# Nanobody substitutions against a RelE/ParE family toxin

The target is a type II toxin-antitoxin system RelE/ParE family toxin from unclassified Bacteroidota, possibly a single domain of it.

Target sequence: MVNSRIVKVKRQFDEQGREIVAYIRQKSEQNSQKFIYEVDKVTDQIKQTPKAFPQELNLPSKYNWYRFAIVMKSWKIVFKVTDKYLVFLSIVYAGRHPREVVKLRTSDYS

Starting nanobody, numbered sequentially along the chain: QVQLQESGGGLVQPGGSLRLSCAASGRTSGIYAMSWFRQAPGKEREFVATAAKTIPLTFYADSVQGRFTVSRDNAKNTVYLQMNSLKPEDTAVYYCAINDDPDDDGEPKYWGQGTQVTVSS

A model of the two together, with the target as the first chain:
């Protein structure tokens, strides 16, 4: 059994997830349920093998802490992985401007 | 095949509280998010709340935000709905639902039989 990392979910991640779900649900309850399911599945994959996911190039670090996953081709989860922690930082539209991604390093320390 | 069984419904006065439970049984290894829906007589079924499995994400319809709390016990494959500050508008049959098909583009595949919640003086 692999030793589990301590999983943390930043408040921003929760808020962004709820905003996306609310946005989708206004147009399709079916698609909102699919989105929740796919996020749940992708976050499970991240928990199992976090270092299999590509590095976030807008958040370079010496130890390759920041990585991302794509959900349903349109949404991007940014997370941090260290030996002890797995931290879900953000979920946003994948075409977000790089400056908004860079801000995640600052909020991670808060 | 998954089976869902709701419980905990009943008659309660406005302002009261109820706690619903939904246990999943059968082939539960692929279950992720578990959801609550409700349907009042003559109305369409509507979303109420969802609890994700993998991380503690919860989602609520605007009409219940701040009054209802969804939670789950992953070891028991059970989702709960704590309903506080109940209003007559919350009167409905409450259904538990899940989707276990990774290629499904649509509605939840498995539904419980429902439990009646009646809020009336």
């Amino acid at each position: 059994m692999v030793n589990s990392r301590i999983v943390k979910v930043k408040r921003q991640f929760d808020e962004q997830g709820r905003e996306i779900v609310a946005y989708i649900r206004q147009k399709s309850e079916q698609n909102s349920q699919k989105f929740i399911y796919e996020v749940d599945k992708v976050t499970d994959q991240i928990k199992q093998t976090p270092k299999a996911f590509p590095q976030e190039l807008n958040l370079p670090s010496k130890y390759n802490w920041y990585r991302f996953a794509i959900v349903m081709k349109s949404w991007k989860i940014v997370f941090k992985v260290t030996d002890k922690y797995l931290v879900f930082l953000s979920i946003v539209y994948a075409g977000r401007h790089p400056r908004e991604v860079v801000k995640l390093r600052t909020s991670d320390y808060s | 095949q998954v089976q869902l069984q709701e419980s905990g419904g009943g008659l309660v006065q406005p302002g009261g509280s109820l706690r619903l439970s939904c246990a999943a049984s059968g082939r539960t290894s692929g279950i992720y998010a578990m959801s609550w829906f409700r349907q009042a007589p003559g109305k369409e079924r509507e979303f109420v709340a969802t609890a994700a499995k993998t991380i503690p994400l919860t989602f609520y319809a605007d009409s219940v935000q701040g009054r209802f709390t969804v939670s789950r016990d992953n070891a028991k494959n059970t989702v709960y709905l704590q309903m506080n500050s109940l209003k007559p508008e919350d009167t409905a049959v409450y259904y538990c639902a899940i989707n276990d098909d990774p290629d499904d583009d649509g509605e939840p595949k498995y539904w419980g039989q429902g439990t009646q919640v009646t809020v009336s003086s």

All structures here are computed, and each change in binding is a structure prediction model's assessment of the variant's interface, not a measurement.

## Across the binding loops

Design 1. The starting nanobody is the incumbent, the best design so far. What happens when its Tyr32 (CDR1) changes to Ile and Pro108 (CDR3) to Ala?

Prediction: It binds much worse, with no reliable pose. Tyr32 lies against the target's Tyr37, Asp40, Lys41 and Asp44, hydrogen bonding to the last. Ile has neither ring nor hydroxyl, a plausible cause, though Pro108 could shape its loop despite having no lasting target contact.

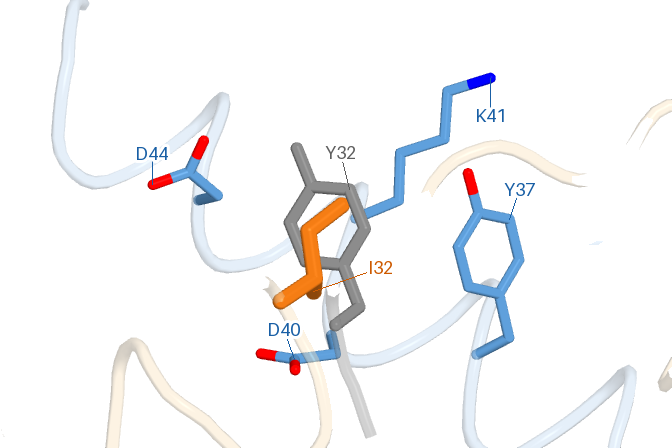
Tyr32 to Ile beside target Tyr37, Asp40, Lys41 and Asp44, with the old side chain gray, the new one orange and target residues blue. The close-ups each come from a single predicted structure, whose polar contacts are dashed; the text follows the consensus of the predictions, so the two can differ.

Design 2. How does the binder fare with Lys53 to Gly and Ile55 to Phe, both in CDR2?

Prediction: Binding is much worse, and the model cannot place the nanobody confidently. Lys53's backbone hydrogen bonds to the target's Asp40, while Ile55 nestles against its Val9, Phe13, Thr43 and Phe88. Gly may loosen the loop, or Phe may overfill that largely hydrophobic patch.

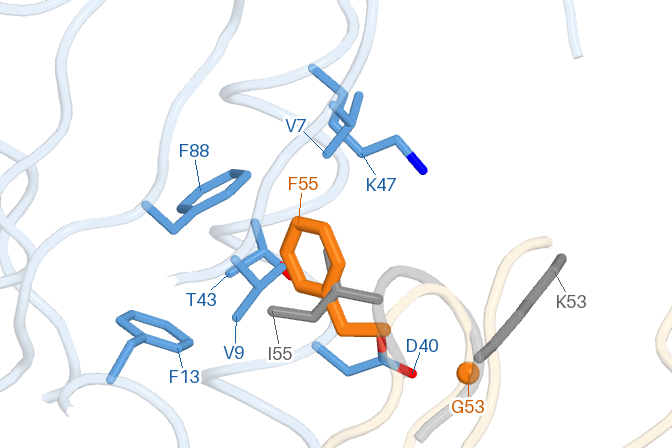
Ile55 to Phe and Lys53 to Gly, with target Val9, Phe13, Asp40, Thr43 and Phe88.

Design 3. What does Phe59 to Arg do in CDR2?

Prediction: This design binds much worse. Phe59 rests on the target's Arg18, Val21 and Ile36. Arg keeps the latter two, forms a salt bridge with target Glu29 and hydrogen bonds to target Ser32, but brings positive charge near target Arg25. Elsewhere, binder Asp62 gains a salt bridge, while Tyr32 loses its hydrogen bond and framework Phe37 and Phe47 lose packing. The new polar contacts apparently cannot make up for the ring.

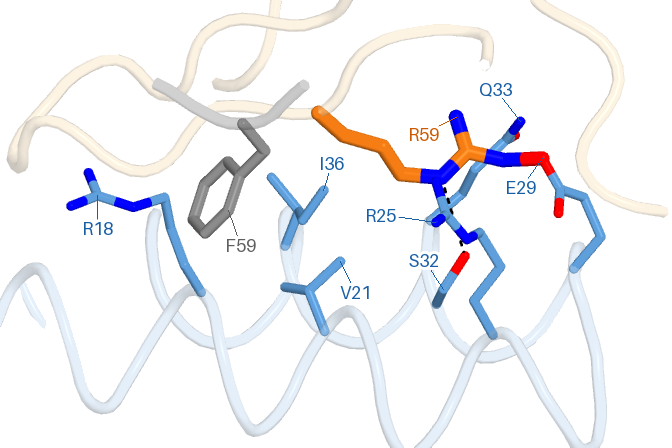
Phe59 to Arg among target Arg18, Val21, Arg25, Glu29, Ser32 and Ile36.

Design 4. What follows from Thr54 to Arg in CDR2?

Prediction: The nanobody binds much worse and finds no dependable pose. Thr54 hydrogen bonds to the target's Asp40 through both side chain and backbone, and to its Lys47 through the backbone, while touching Thr43 and Asp44. Arg might seem to suit the nearby acids, but is probably too long for this close fit.

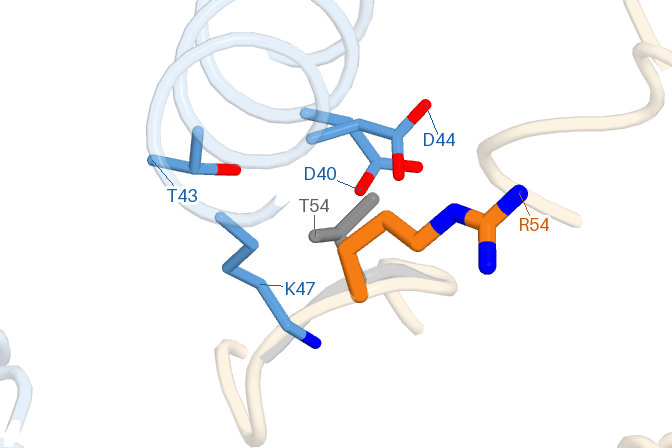
Thr54 to Arg beside target Asp40, Thr43, Asp44 and Lys47.

Design 5. How does Ser35 to Asp, in CDR1, compare with the incumbent?

Prediction: It binds much worse. Ser35 hydrogen bonds to the target's Gln33, whereas Asp holds no consistent contact. A carboxylate is costly to remove from water, so an unpaired charge here may add to the loss.

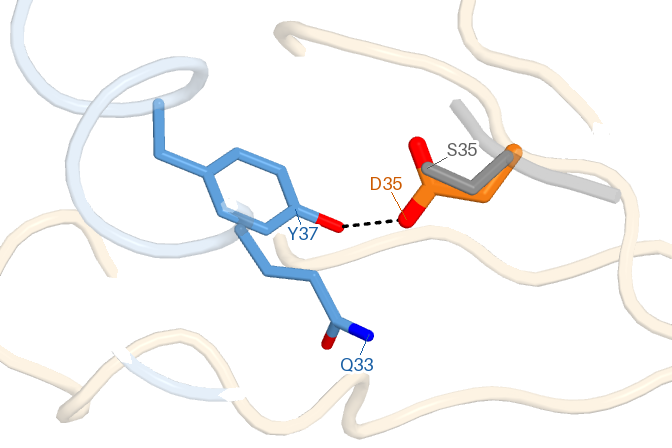
Ser35 to Asp near target Gln33 and Tyr37.

## Around the target's Tyr37 and Asp40

Design 6. What is the effect of Ala33 to Arg in CDR1 with Asp104 to Gly in CDR3?

Prediction: The pair binds much worse, leaving the pose uncertain. Both original residues use backbone hydrogen bonds, Ala33 to the target's Asp40 and Asp104 to its Lys34. Bulky Arg could push the first apart, and flexible Gly could unsettle the second.

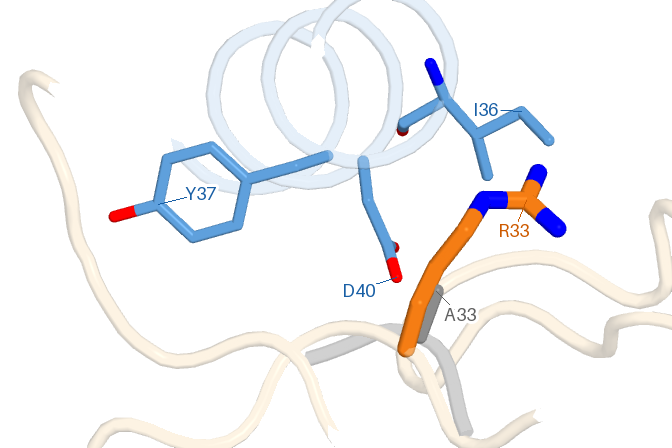
Ala33 to Arg, laid onto the earlier design's pose, with target Ile36, Tyr37 and Asp40.

Design 7. What about Thr54 to Lys and Phe59 to Trp in CDR2, plus Pro102 to His in CDR3?

Prediction: Binding is much worse, without a trustworthy pose. Lys resembles the Arg already tried at 54, making it a suspect. However, Trp also enlarges the ring against the target's Val21 and Ile36, and His replaces a rigid proline resting on its Tyr37.

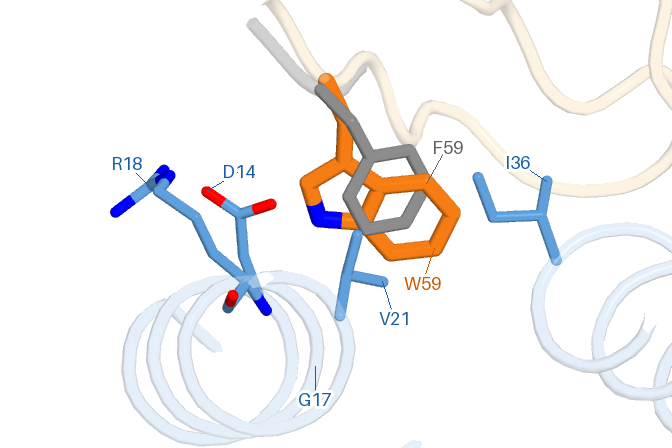
Phe59 to Trp beside target Gly17, Arg18, Val21 and Ile36.

Design 8. How do Thr54 to Asn and Ile55 to Tyr work together in CDR2?

Prediction: They give a design that binds much worse. Asn54 hydrogen bonds to the target's Asp40, Thr43 and Lys47, but no longer packs against Thr43 or Asp44. Tyr55 only grazes target Val9, giving up Ile's hydrophobic patch. Binder Lys53 gains a salt bridge to target Asp44 as Tyr32 loses its bond there. Lost packing seems to outweigh the polar gains, though neither substitution is tested alone.

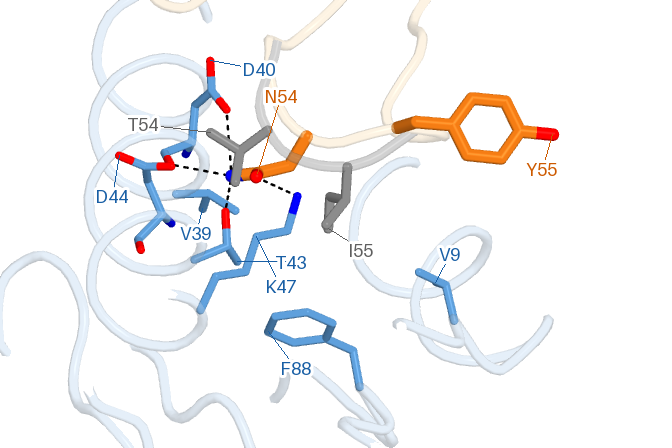
Thr54 to Asn and Ile55 to Tyr, with target Val9, Asp40, Thr43, Lys47 and Phe88.

Design 9. What if Ala33 to Arg in CDR1 accompanies Pro102 to Lys in CDR3?

Prediction: This version binds much worse and has no settled pose. Arg33 is shared with Design 6, which suggests crowding near the target's Asp40. Replacing the proline against target Tyr37 with a flexible, charged chain could also contribute.

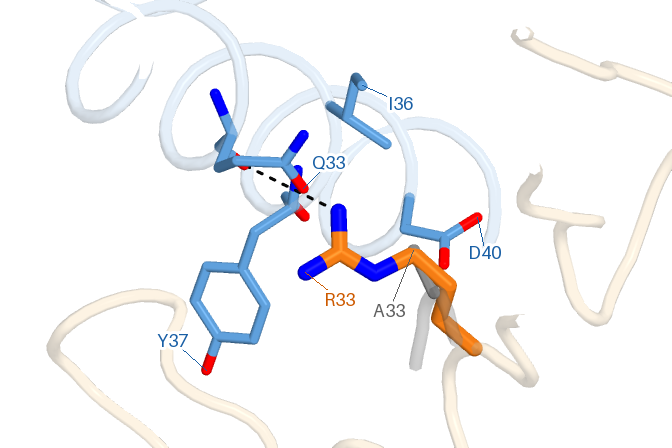
Ala33 to Arg near target Gln33, Ile36, Tyr37 and Asp40.

Design 10. What comes of Tyr32 to Asn in CDR1 and Ile55 to Ala in CDR2?

Prediction: Much worse binding results, with no credible pose. Both side chains shrink. Asn probably cannot span the target helix from Tyr37 to Asp44, and Ala offers little to the target's Val9, Phe13 and Phe88. Either loss might suffice.

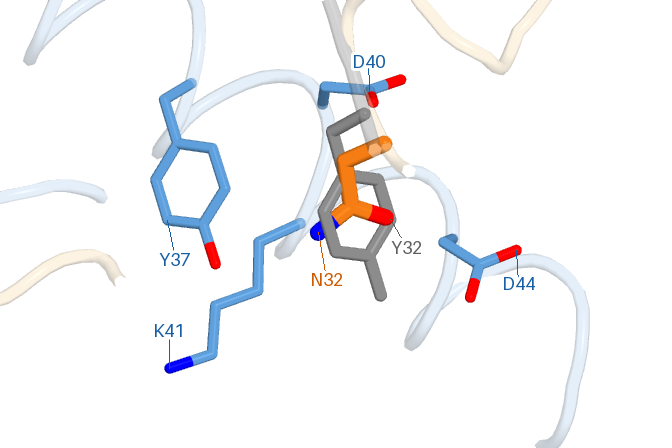
Tyr32 to Asn beside target Tyr37, Asp40, Lys41 and Asp44.

## The CDR2 loop

Design 11. How does the binder respond to Ala52 to Leu and Leu57 to Asn?

Prediction: It binds better and becomes the incumbent, carrying both substitutions forward. Ala52 hardly reaches the target's Asp40, while Leu packs against it. Asn57 keeps Leu57's contact with target Phe13 and turns simple packing on target Asp14 into a hydrogen bond. Filling a gap and giving an acid a polar partner could each help.

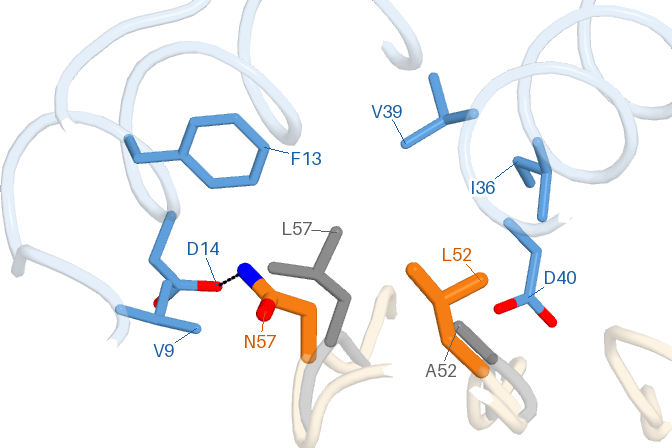
Leu57 to Asn and Ala52 to Leu, with target Phe13, Asp14, Ile36 and Asp40.

Design 12. What does Leu52 to Tyr do to this incumbent?

Prediction: It binds much worse, and the pose becomes unreliable. The space beside the target's Asp40 accepts Ala or Leu, but apparently not a long, rigid aromatic side chain.

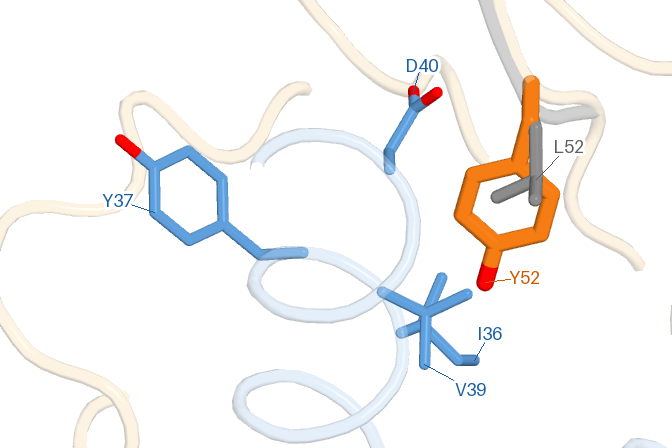
Leu52 to Tyr, laid onto the earlier design's pose, with target Ile36, Tyr37, Val39 and Asp40.

Design 13. How does Thr54 to Arg fare with Leu52 and Asn57 in place?

Prediction: Once more the design binds much worse and lacks a convincing pose. The same result in both backgrounds suggests that Arg itself disrupts the hydrogen bonds around the target's Asp40 and Lys47.

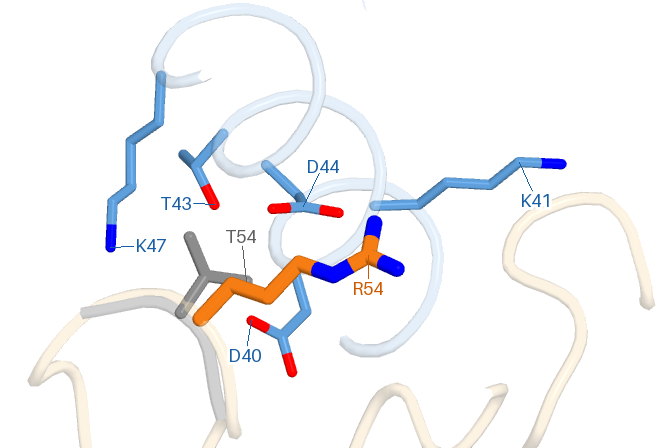
Thr54 to Arg, laid onto the earlier design's pose, with target Asp40, Thr43, Asp44 and Lys47.

Design 14. What is the result of Pro56 to Ala?

Prediction: Binding is much worse, with no confidently placed complex. Pro56 only brushes the target's Val9, so contacts do not explain this. Its rigid ring may hold the neighbouring Thr54 and Ile55 in position.

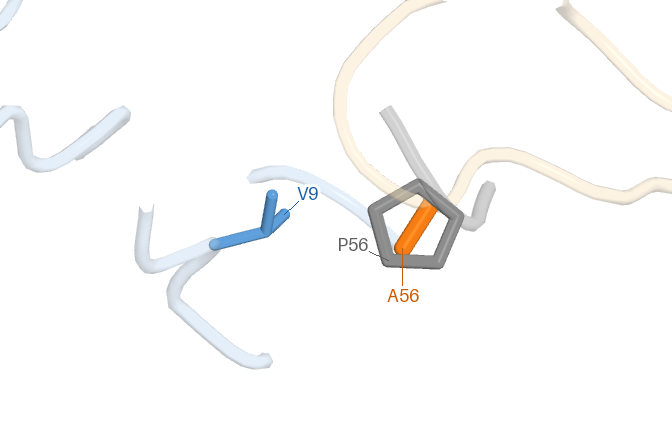
Pro56 to Ala, laid onto the earlier design's pose, near target Val9.

Design 15. What happens with Leu52 to Lys and Lys53 to His, along with Pro102 to Met in CDR3?

Prediction: The combination binds much worse, and no clear pose emerges. It alters Leu52's packing on the target's Asp40, the residue whose backbone bonds to that acid, and the proline against target Tyr37. No single cause can be picked out, but offering Asp40 a positive charge does not rescue the design.

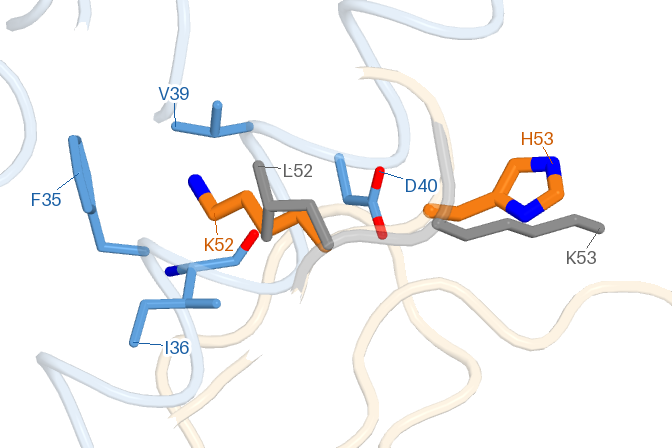
Leu52 to Lys and Lys53 to His, laid onto the earlier design's pose, with target Ile36, Val39 and Asp40.

## CDR3 and the neighbouring loops

Design 16. What does Asp105 to Ser do in CDR3?

Prediction: The design binds better and takes over as incumbent. Both Asp and Ser just skim the target's Gln30, so the contacts offer no explanation. Removing a charge from this very acidic loop may ease repulsion within it.

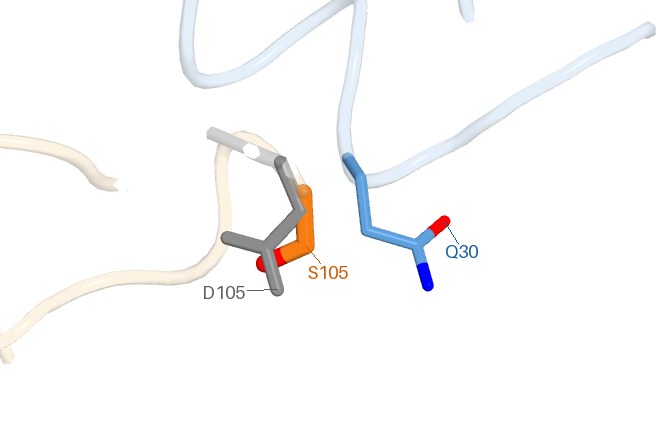
Asp105 to Ser near target Gln30.

Design 17. How does Pro102 to Trp in CDR3 compare?

Prediction: It binds worse. Trp keeps the contact with the target's Tyr37 and adds its Lys34, while binder Glu107 gains a hydrogen bond to target Gln30. The added contacts do not account for the decline, which may reflect the loss of proline's rigidity.

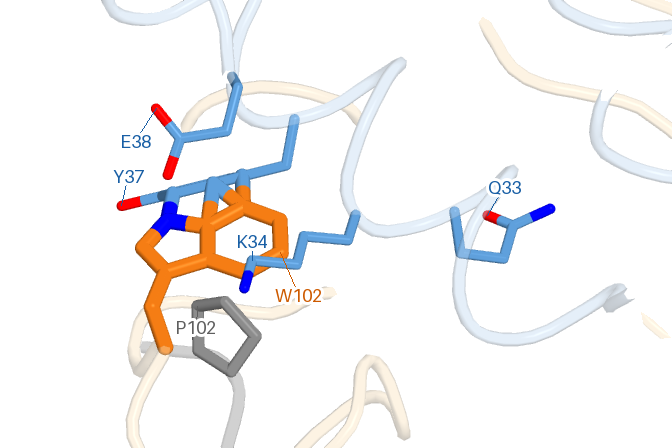
Pro102 to Trp beside target Gln33, Lys34, Tyr37 and Glu38.

Design 18. What follows from Ala33 to Thr in CDR1, Thr54 to Ser in CDR2 and Asn99 to Leu in CDR3?

Prediction: This design binds better, and all three substitutions are kept. Thr33 retains the backbone bond to the target's Asp40 and adds packing on that residue and Ile36. Ser54 preserves Thr's hydrogen bonds and adds one to target Thr43, though it stops packing on Lys47. Leu99, like Asn, contacts target Tyr37, but offers the ring a more hydrophobic surface. Binder Leu52 also reaches target Ile36. The credit cannot be divided among the substitutions.

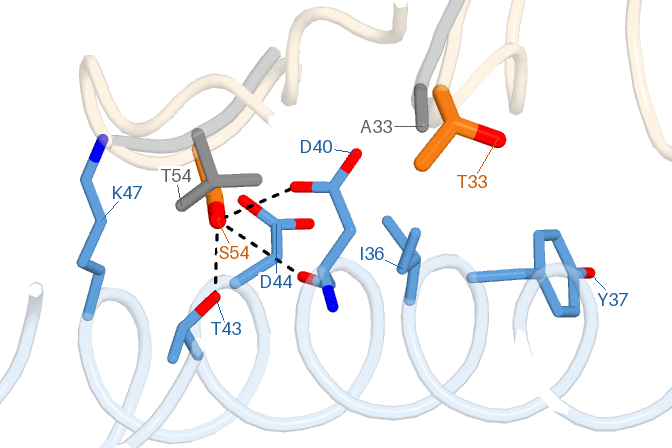
Thr54 to Ser and Ala33 to Thr, with target Ile36, Asp40, Thr43, Asp44 and Lys47.

## The whole interface

Design 18 is the best overall. It has a confidently modelled interface and is predicted to bind much better than the starting nanobody, from which it differs at Thr33, Leu52, Ser54, Asn57, Leu99 and Ser105.

Final sequence: QVQLQESGGGLVQPGGSLRLSCAASGRTSGIYTMSWFRQAPGKEREFVATALKSIPNTFYADSVQGRFTVSRDNAKNTVYLQMNSLKPEDTAVYYCAILDDPDDSGEPKYWGQGTQVTVSS

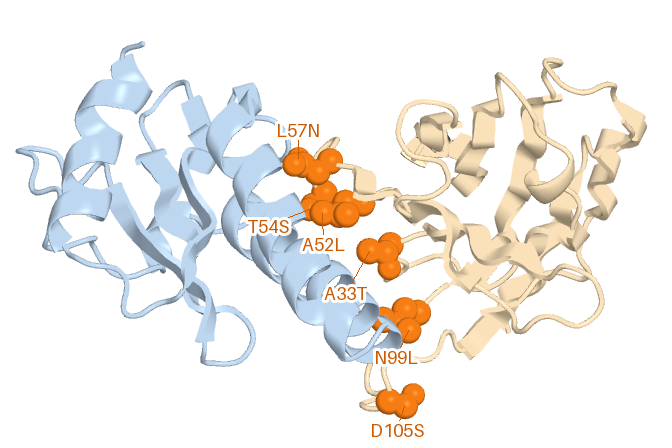
The final complex, with the target pale blue, the binder pale orange and side chains that differ from the start as orange spheres.

## What this target wants

The predictions favor a close fit around the target's helical Asp40, which hydrogen bonds to the backbones of binder residues 33, 53 and 54. That fit goes with Thr at 33, Leu at 52 and a small hydroxyl side chain at 54. Further along the helix, binder Tyr32 supplies a ring and a hydrogen bond to target Asp44.

They also favor keeping hydrophobic cover: binder Ile55 on the target's Val9, Phe13 and Phe88, Phe59 on its Val21 and Ile36, and Leu99 on its Tyr37. The preferred design pairs binder Asn57 with target Asp14, has neutral Ser at 105, and keeps Pro56 and Pro102, probably for loop shape. Several of these preferences rest on combined substitutions.

The predictions argue against Arg at binder positions 54 and 59, Tyr at 52, Asp at 35, Ala at 56 and Trp at 102. Less directly, they disfavor Arg at 33 and either aromatic or very small residues at 55. Although the target face carries many charges, the predictions favor snug packing and short hydrogen-bonding side chains over long ones that reach for salt bridges.